Q: A tryptophan sits among acidic residues in an early helix of our target, a TetR-type helix-turn-helix domain protein from Actinomycetes. The target reads: MARPRAFDEETAVDQATEVFWRKGYHATSTRDLGEALELNPSSLYRTFGDKHRLFLRALDHYRATESTDGCQRFRNAPPTIDALVEAVTAVALGGDAQAADPAGCFVINTAAELGSTDPEVSRRTETAFDLTRTGLVDLLTRLRDSGELPSEADPAALTDLLFTLILGWRLRARAGHDPKDIRRSIEHATRHLA

The starting binder is a nanobody: EVQLVESGGGLVQPGGSLRLSCAASGGLSRLAAVGWFRQAPGKEREFVAAIRLLMGYTAYADSVKGRFTISADNSKNTAYLQMNSLKPEDTAVYYCAKMILSKAYDWGQGTLVTVSS

A model of the two together, with the target as the first chain:
Amino acid sequence: MARPRAFDEETAVDQATEVFWRKGYHATSTRDLGEALELNPSSLYRTFGDKHRLFLRALDHYRATESTDGCQRFRNAPPTIDALVEAVTAVALGGDAQAADPAGCFVINTAAELGSTDPEVSRRTETAFDLTRTGLVDLLTRLRDSGELPSEADPAALTDLLFTLILGWRLRARAGHDPKDIRRSIEHATRHLA
Amino acid sequence: EVQLVESGGGLVQPGGSLRLSCAASGGLSRLAAVGWFRQAPGKEREFVAAIRLLMGYTAYADSVKGRFTISADNSKNTAYLQMNSLKPEDTAVYYCAKMILSKAYDWGQGTLVTVSS
Repeated sequence: MARPRAFDEETAVDQATEVFWRKGYHATSTRDLGEALELNPSSLYRTFGDKHRLFLRALDHYRATESTDGCQRFRNAPPTIDALVEAVTAVALGGDAQAADPAGCFVINTAAELGSTDPEVSRRTETAFDLTRTGLVDLLTRLRDSGELPSEADPAALTDLLFTLILGWRLRARAGHDPKDIRRSIEHATRHLA
Repeated sequence: EVQLVESGGGLVQPGGSLRLSCAASGGLSRLAAVGWFRQAPGKEREFVAAIRLLMGYTAYADSVKGRFTISADNSKNTAYLQMNSLKPEDTAVYYCAKMILSKAYDWGQGTLVTVSS
């Protein structure tokens, strides 16, 4: 039997994700969540368990949408340097709508707040990062095989480099740096990998 | 379930203004976010503007910043896109969509905006 029509669990998780994404884990109170989800504390607890469990749900929700999109973007890109630049730019600046979102990347923010102290959170942020790295390795390998990169190129090493730079570019975007400057940096780095 | 219906498209001269409406049957406040997207002939659908309904944050594509304003009115269950200083390159079918994070889904049918003399 479904719960009452006024409470949609998927929408509730998405709303909780927004709250956690913007405020962070520690700064988000149960009251913040109750107000956002229009649930009293006992209903919130009964449905989701506690704040920590709901936060883990939010990370899984984000991974299923945002991190998967990033991976698919790399896997679907043709093996050309121009396509690599476009795909890295899209992932680094966030999808179309998120490119202008000042909150930055939920996974990166969470890894910085909790990554060294919470194993369940760390496993989830690493899974999301692994999706990005998997997509990059695939595209970079195809670039080498097609001759767009030298035959001696190391896709694993280039992936590690580009992944690290993507974290930096997303941090710059969150810090309010000019998107034109960030894009110029992305283009420079990606066009000079070889 | 919330359904989105766009309206307000039409023909307008360069420099003119137009307001698009996105009516959310079933309740706008039940959505996490609403976005406007557009598709010009022969081009891919592109992001225009979004509003997060809980906290009110807005986002705009660079090409429309300063000219377009997205807003929401929960009492009317409607989101709006106010388009000012319109240019011929703004000509497109405009779509309203539900958003979860950066992903748009459950698109409307679209409303045509034509900017020409």

How should I read what follows?

A: Every structure and binding effect here is computed, and however believable, none is measured. Numbering runs sequentially along each chain, with no antibody scheme. The starting nanobody, our first working design, has no reliable modelled placement on the target.

Q: Is the binder's R30L/R52V/I100V variant predicted to bind more tightly than the working design?

A: No, less tightly, so it is dropped. It removes arginines from CDR1 and CDR2 and shortens a CDR3 side chain. Neither version docks convincingly, so the comparison is uncertain and contacts cannot explain it.

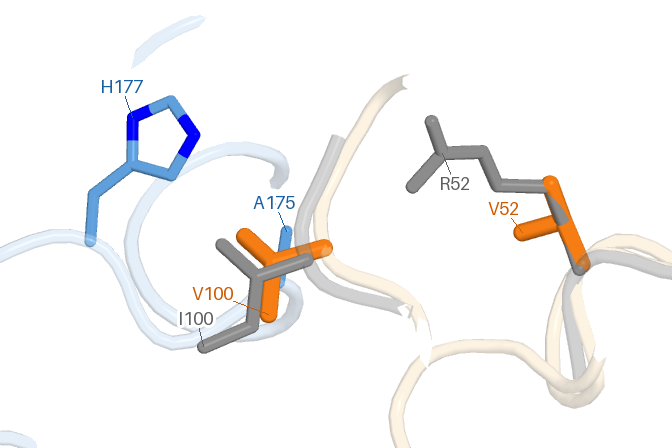
I100V and R52V near target A175 and H177, with the old binder laid onto the new pose; old side chains are gray, new ones orange and target residues blue. The close-ups each come from a single predicted structure, whose polar contacts are dashed; the description keeps to bonds found in a majority of the models.

Q: True or false: L31R/R52S/L101G would boost predicted affinity.

A: False; it goes down. Two leucines give way to a charge and a flexible glycine, and an arginine shrinks to serine. With the pose still unsettled, no one substitution can be blamed.

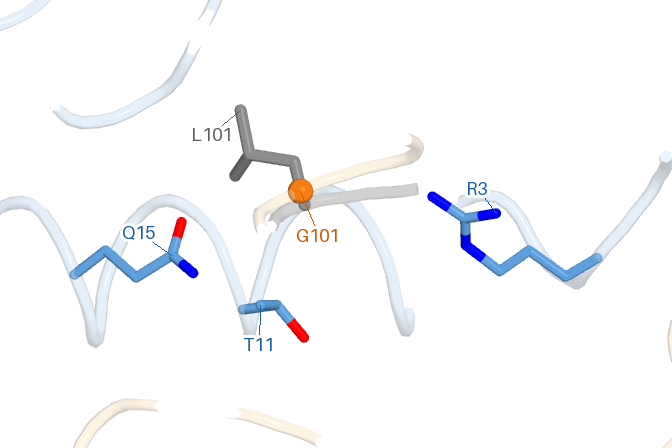
L101G with target R3, T11 and Q15, the old binder laid onto the new pose.

Q: How does R30Y/L101E change modelled binding?

A: It erodes it. CDR1 loses a positive charge and CDR3 gains a negative one, but there is no dependable interface against which to judge that chemistry.

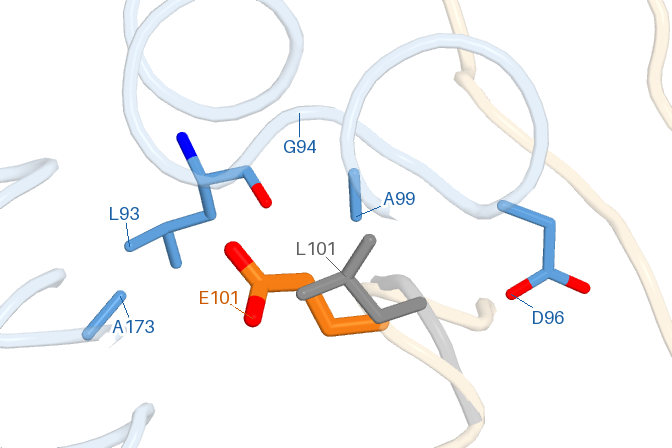
L101E with target L93, D96 and A99, the old binder laid onto the new pose.

Q: Does M55L/L101N/S102Y gain or lose predicted affinity?

A: It loses affinity. CDR2 stays hydrophobic, while CDR3 trades leucine for an amide and serine for a ring. The placement remains too uncertain to supply a reason.

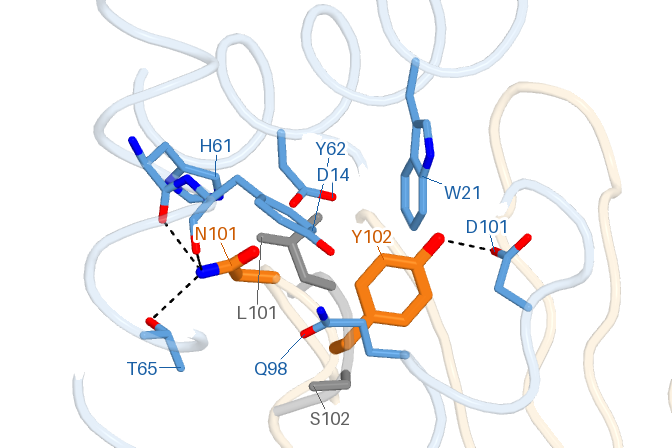
L101N and S102Y with target D14, W21, H61 and Y62.

Q: After M55D/I100L/S102R, is the binder expected to attach better?

A: No, less well. Two charges arrive along with a change in hydrophobic branching, and again no trustworthy pose shows what each does. The starting sequence remains the working design.

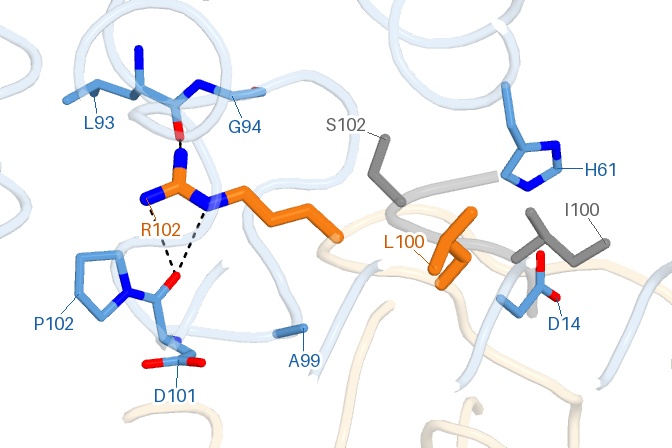
S102R and I100L with target D14, H61 and D101.

Q: Is R30Q/M55F/K103R predicted to bind more tightly?

A: Yes, more tightly, and a credible pose appears. In CDR2, F55 rests against target E18 and V19. In CDR3, R103 forms a salt bridge with target D69, hydrogen-bonds to the A64 backbone and lies against T65. Q30 in CDR1 only grazes target T11. The ring and the arginine look like useful anchors, though this trial cannot divide the credit. All three enter the working design.

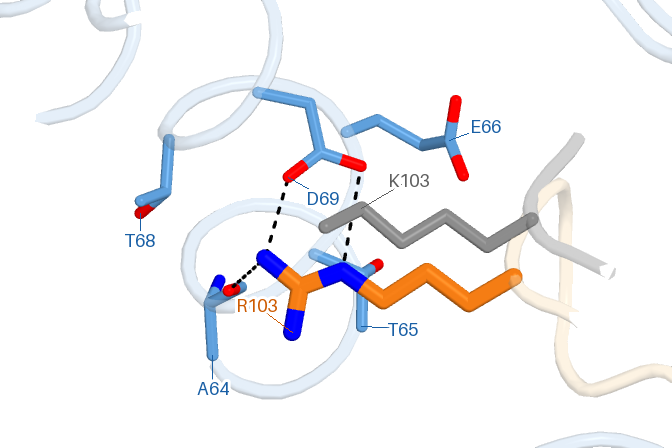
K103R with target A64, T65 and D69.

Q: True or false: I100L would raise predicted affinity.

A: True, by a large margin, and it is kept. Isoleucine at this CDR3 position touches target D14, whereas leucine reaches E10 as well. Moving the branch one carbon outward probably fits better along the carbon stems of those acidic side chains. The same substitution was in a losing combination earlier, so a group's result need not apply to each member.

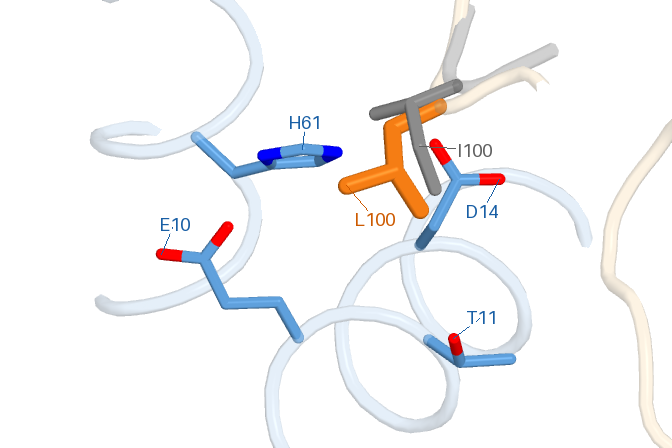
I100L with target E10 and D14.

Q: What does A32I/F55N do to modelled binding?

A: It erodes it severely, and the pose becomes unreliable. In the working design, A32 of CDR1 sits against target D14, and F55 covers E18, V19 and R22. Isoleucine may crowd the first spot and asparagine may leave the second poorly covered, but the two effects are not separated.

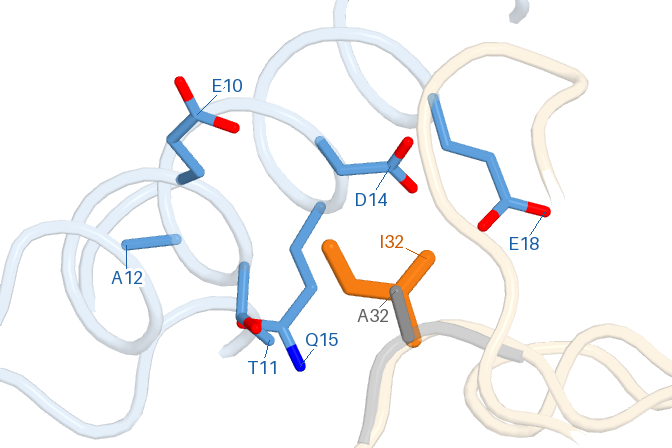
A32I with target D14, Q15 and E18, the variant laid onto the earlier design's pose.

Q: Does F55W gain or lose predicted affinity?

A: Neither; it is about unchanged. Tryptophan keeps phenylalanine's contacts with target E18, V19 and R22 and extends to K23, while binder L54 picks up E18. There seems to be room for a larger ring but no reward for it, so F55 stays.

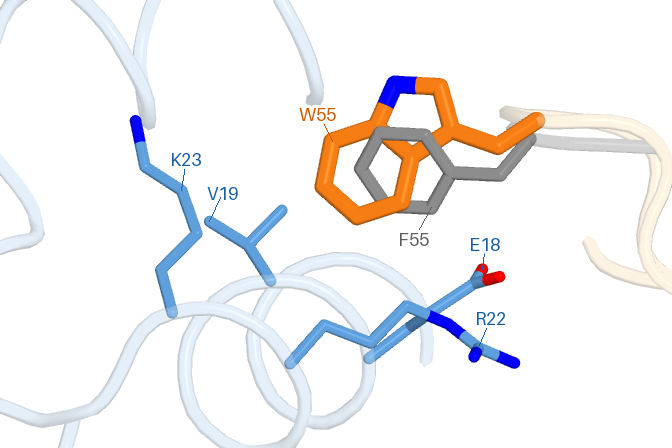
F55W with target E18, V19, R22 and K23.

Q: After Y105I, is the binder expected to attach better?

A: No, about as before. This CDR3 tyrosine only brushes target T11, and isoleucine makes no lasting contact, although binder L100 adds one with target H61. The position appears peripheral, and Y105 stays.

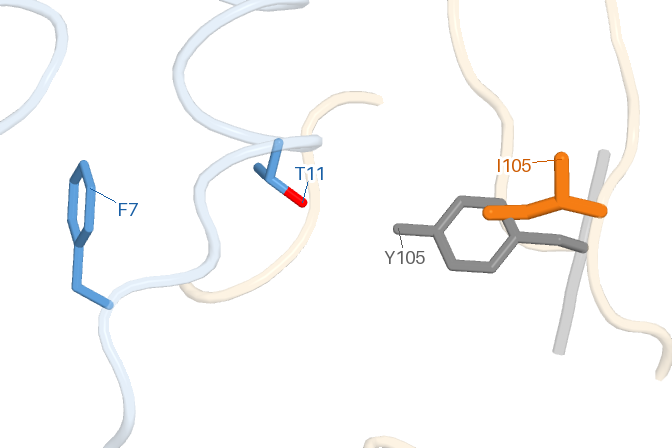
Y105I with target F7 and T11.

Q: Is A32Y predicted to bind more tightly?

A: No, far less tightly, and the docking loses its certainty. Alanine's methyl group lies directly against target D14, where a tyrosine ring probably cannot fit. Both variants that enlarge this position fare badly, which suggests it needs to stay small.

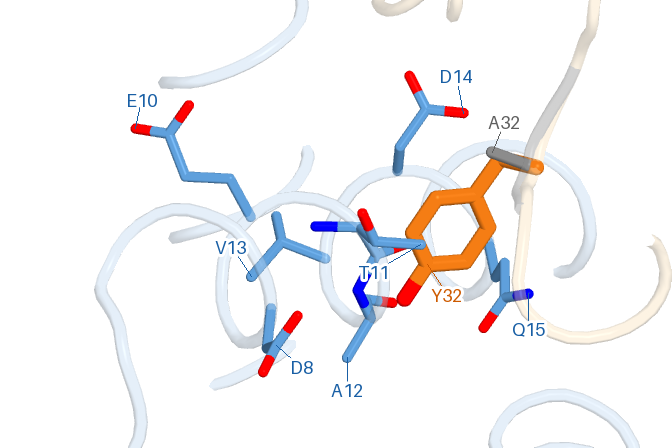
A32Y with target T11, D14 and Q15, the variant laid onto the earlier design's pose.

Q: True or false: L101M would boost predicted affinity.

A: True, it goes up. Both residues hydrogen-bond through their backbone to target D14 and press against W21 and E66. Methionine exchanges leucine's contacts with H61 and Y62 for T17 and T65, and binder R103 settles against target D69. An unbranched, flexible chain plausibly fits better between these helices. M101 joins the working design.

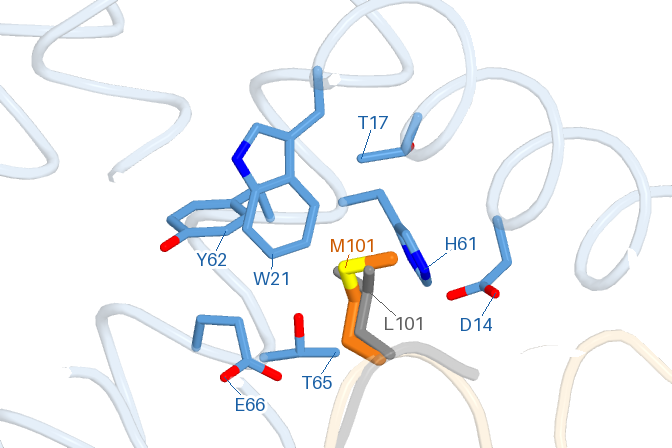
L101M with target T17, W21, T65 and E66.

Q: How does A59G change modelled binding?

A: It leaves it essentially as is. Alanine in CDR2 touches A97 in a target loop, while glycine just skims A99. The methyl group seems dispensable, but the substitution is not adopted here.

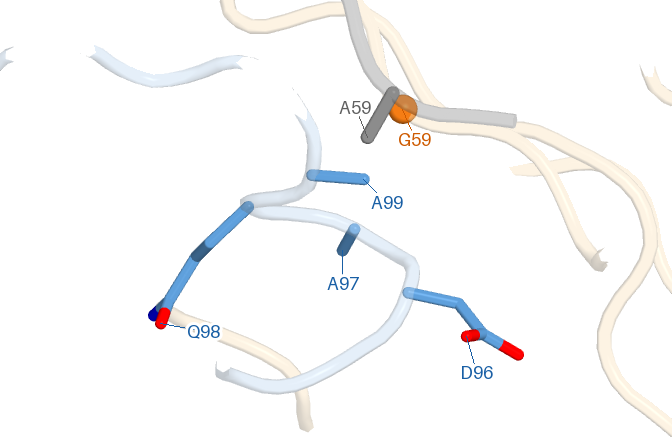
A59G with target A97 and A99.

Q: Does L54F gain or lose predicted affinity?

A: It loses a great deal, and no reliable pose remains. Leucine in CDR2 meets target A36, and a broad, rigid ring may be too bulky there. L54 stays.

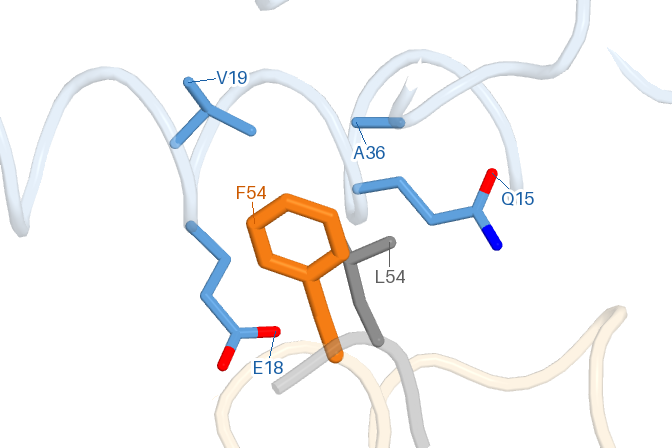
L54F with target Q15, E18, V19 and A36.

Q: After Y57S/A59G, is the binder expected to attach better?

A: Yes, better, and both are carried forward. Y57 in CDR2 lies against target R22 and P102; serine instead hydrogen-bonds to R22 and the A100 backbone. G59 gives up A97 and lightly touches A99 and A100. Binder R52 now meets target A100 and binder S102 meets A97, though binder D62 comes near the like-charged target D96. Smaller side chains seem to let the target loop nestle closer. Since A59G alone is neutral, the gain probably comes from serine or from the pairing.

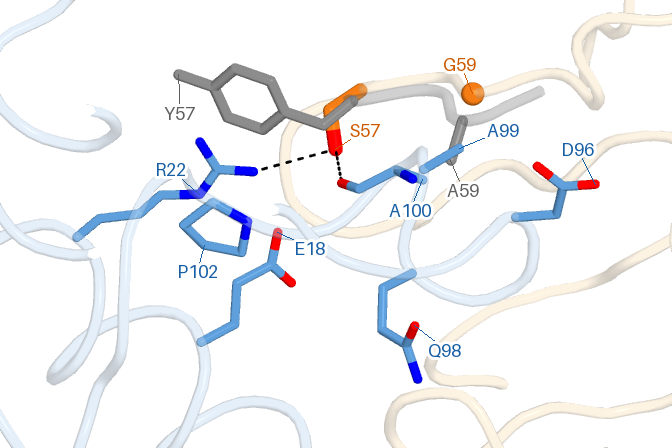
Y57S and A59G with target R22, A99, A100 and P102.

Q: Is S102R predicted to bind more tightly?

A: No, less tightly. Serine in CDR3 hydrogen-bonds to target E66 and Q98. Arginine keeps the backbone bond to E66 and forms salt bridges with E66 and D101, but gives up serine's side-chain hydrogen bonds and approaches the positive target R170. Those costs apparently outweigh the new charge pairs, so S102 stays.

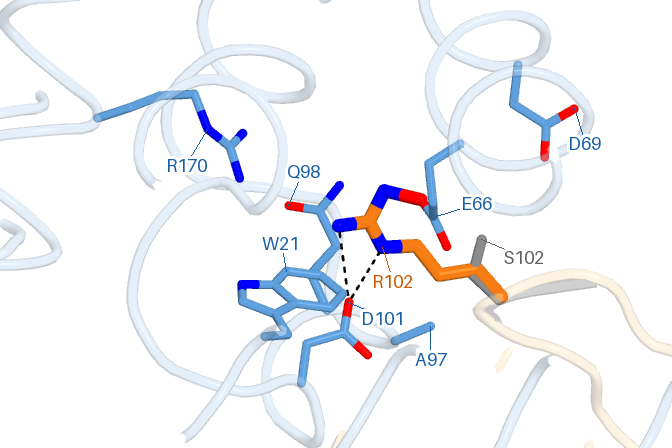
S102R with target E66, Q98, D101 and R170.

Q: True or false: D106Y would raise predicted affinity.

A: False; it stays level. Neither residue at this end of CDR3 holds a steady contact with the target. Elsewhere, binder Q30 gains a backbone hydrogen bond to target T11 and binder K98 a salt bridge with target D8, without net benefit. D106 stays.

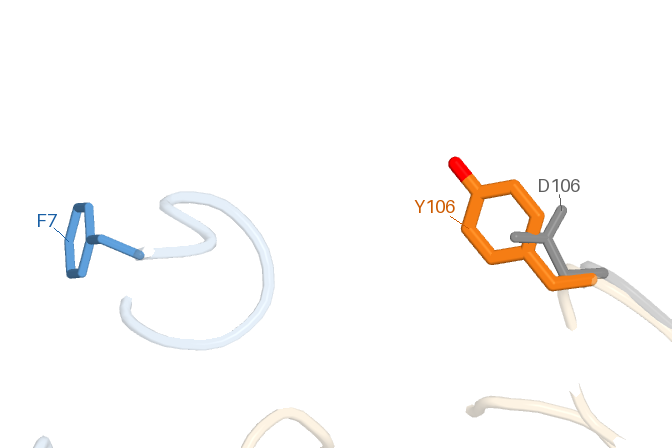
D106Y with target F7.

Q: What does G59K/R103K do to modelled binding?

A: It erodes it. K103 still touches target T65 but lacks arginine's salt bridge with D69 and hydrogen bond to A64. K59 bonds to the target's G94 backbone, yet binder F47, S57 and S102 lose contacts with target D96, A100 and A97, respectively. New contacts from binder M101 to D14 and S102 to D69 evidently do not compensate. Either lysine could be responsible, and neither is kept.

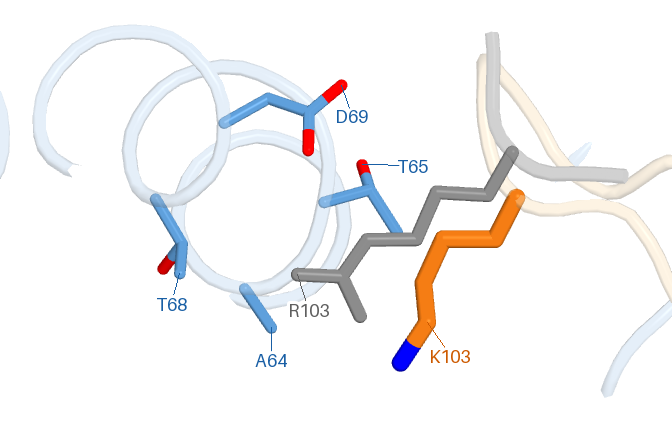
R103K with target A64, T65 and D69.

Q: Which design comes out best overall?

A: The one carrying R30Q/M55F/Y57S/A59G/I100L/L101M/K103R, with a confidently modelled interface and far better predicted binding than the start. It reads: EVQLVESGGGLVQPGGSLRLSCAASGGLSQLAAVGWFRQAPGKEREFVAAIRLLFGSTGYADSVKGRFTISADNSKNTAYLQMNSLKPEDTAVYYCAKMLMSRAYDWGQGTLVTVSS

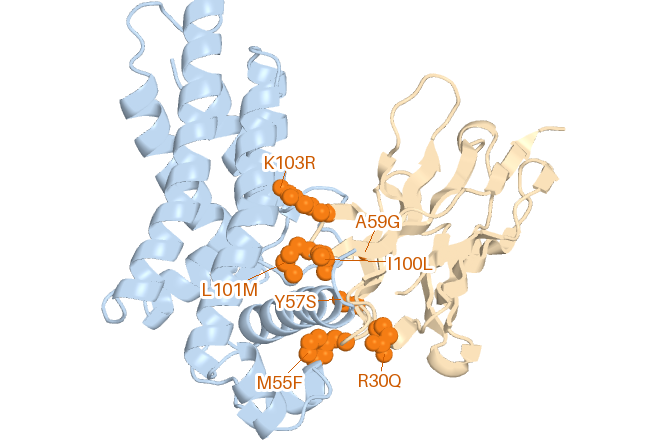
The final complex, with the target pale blue, the binder pale orange and side chains that differ from the start as orange spheres.

Q: What does this target want from a binder?

A: The predictions favor a CDR3 that combines hydrophobic fit with well-placed polar groups: leucine at 100 against target E10 and D14, methionine at 101 beside T17 and W21, serine at 102 bonding to E66 and Q98, and arginine at 103 pairing with D69.

In CDR2, they favor leucine at 54 against target A36, an aromatic ring at 55 over E18, V19 and R22, and serine at 57 bonding to R22 and A100, with a small residue at 59. Binder R52 forms salt bridges with target D14 and E18, and framework F47 rests on D96 and A97, though no trial isolates either. The substitutions tried at 105 and 106 make little difference.

The predictions argue against bulk at binder position 32, phenylalanine at 54 and arginine at 102. Although the site is acidic, a positive charge seems to help only where its shape and neighbors suit it.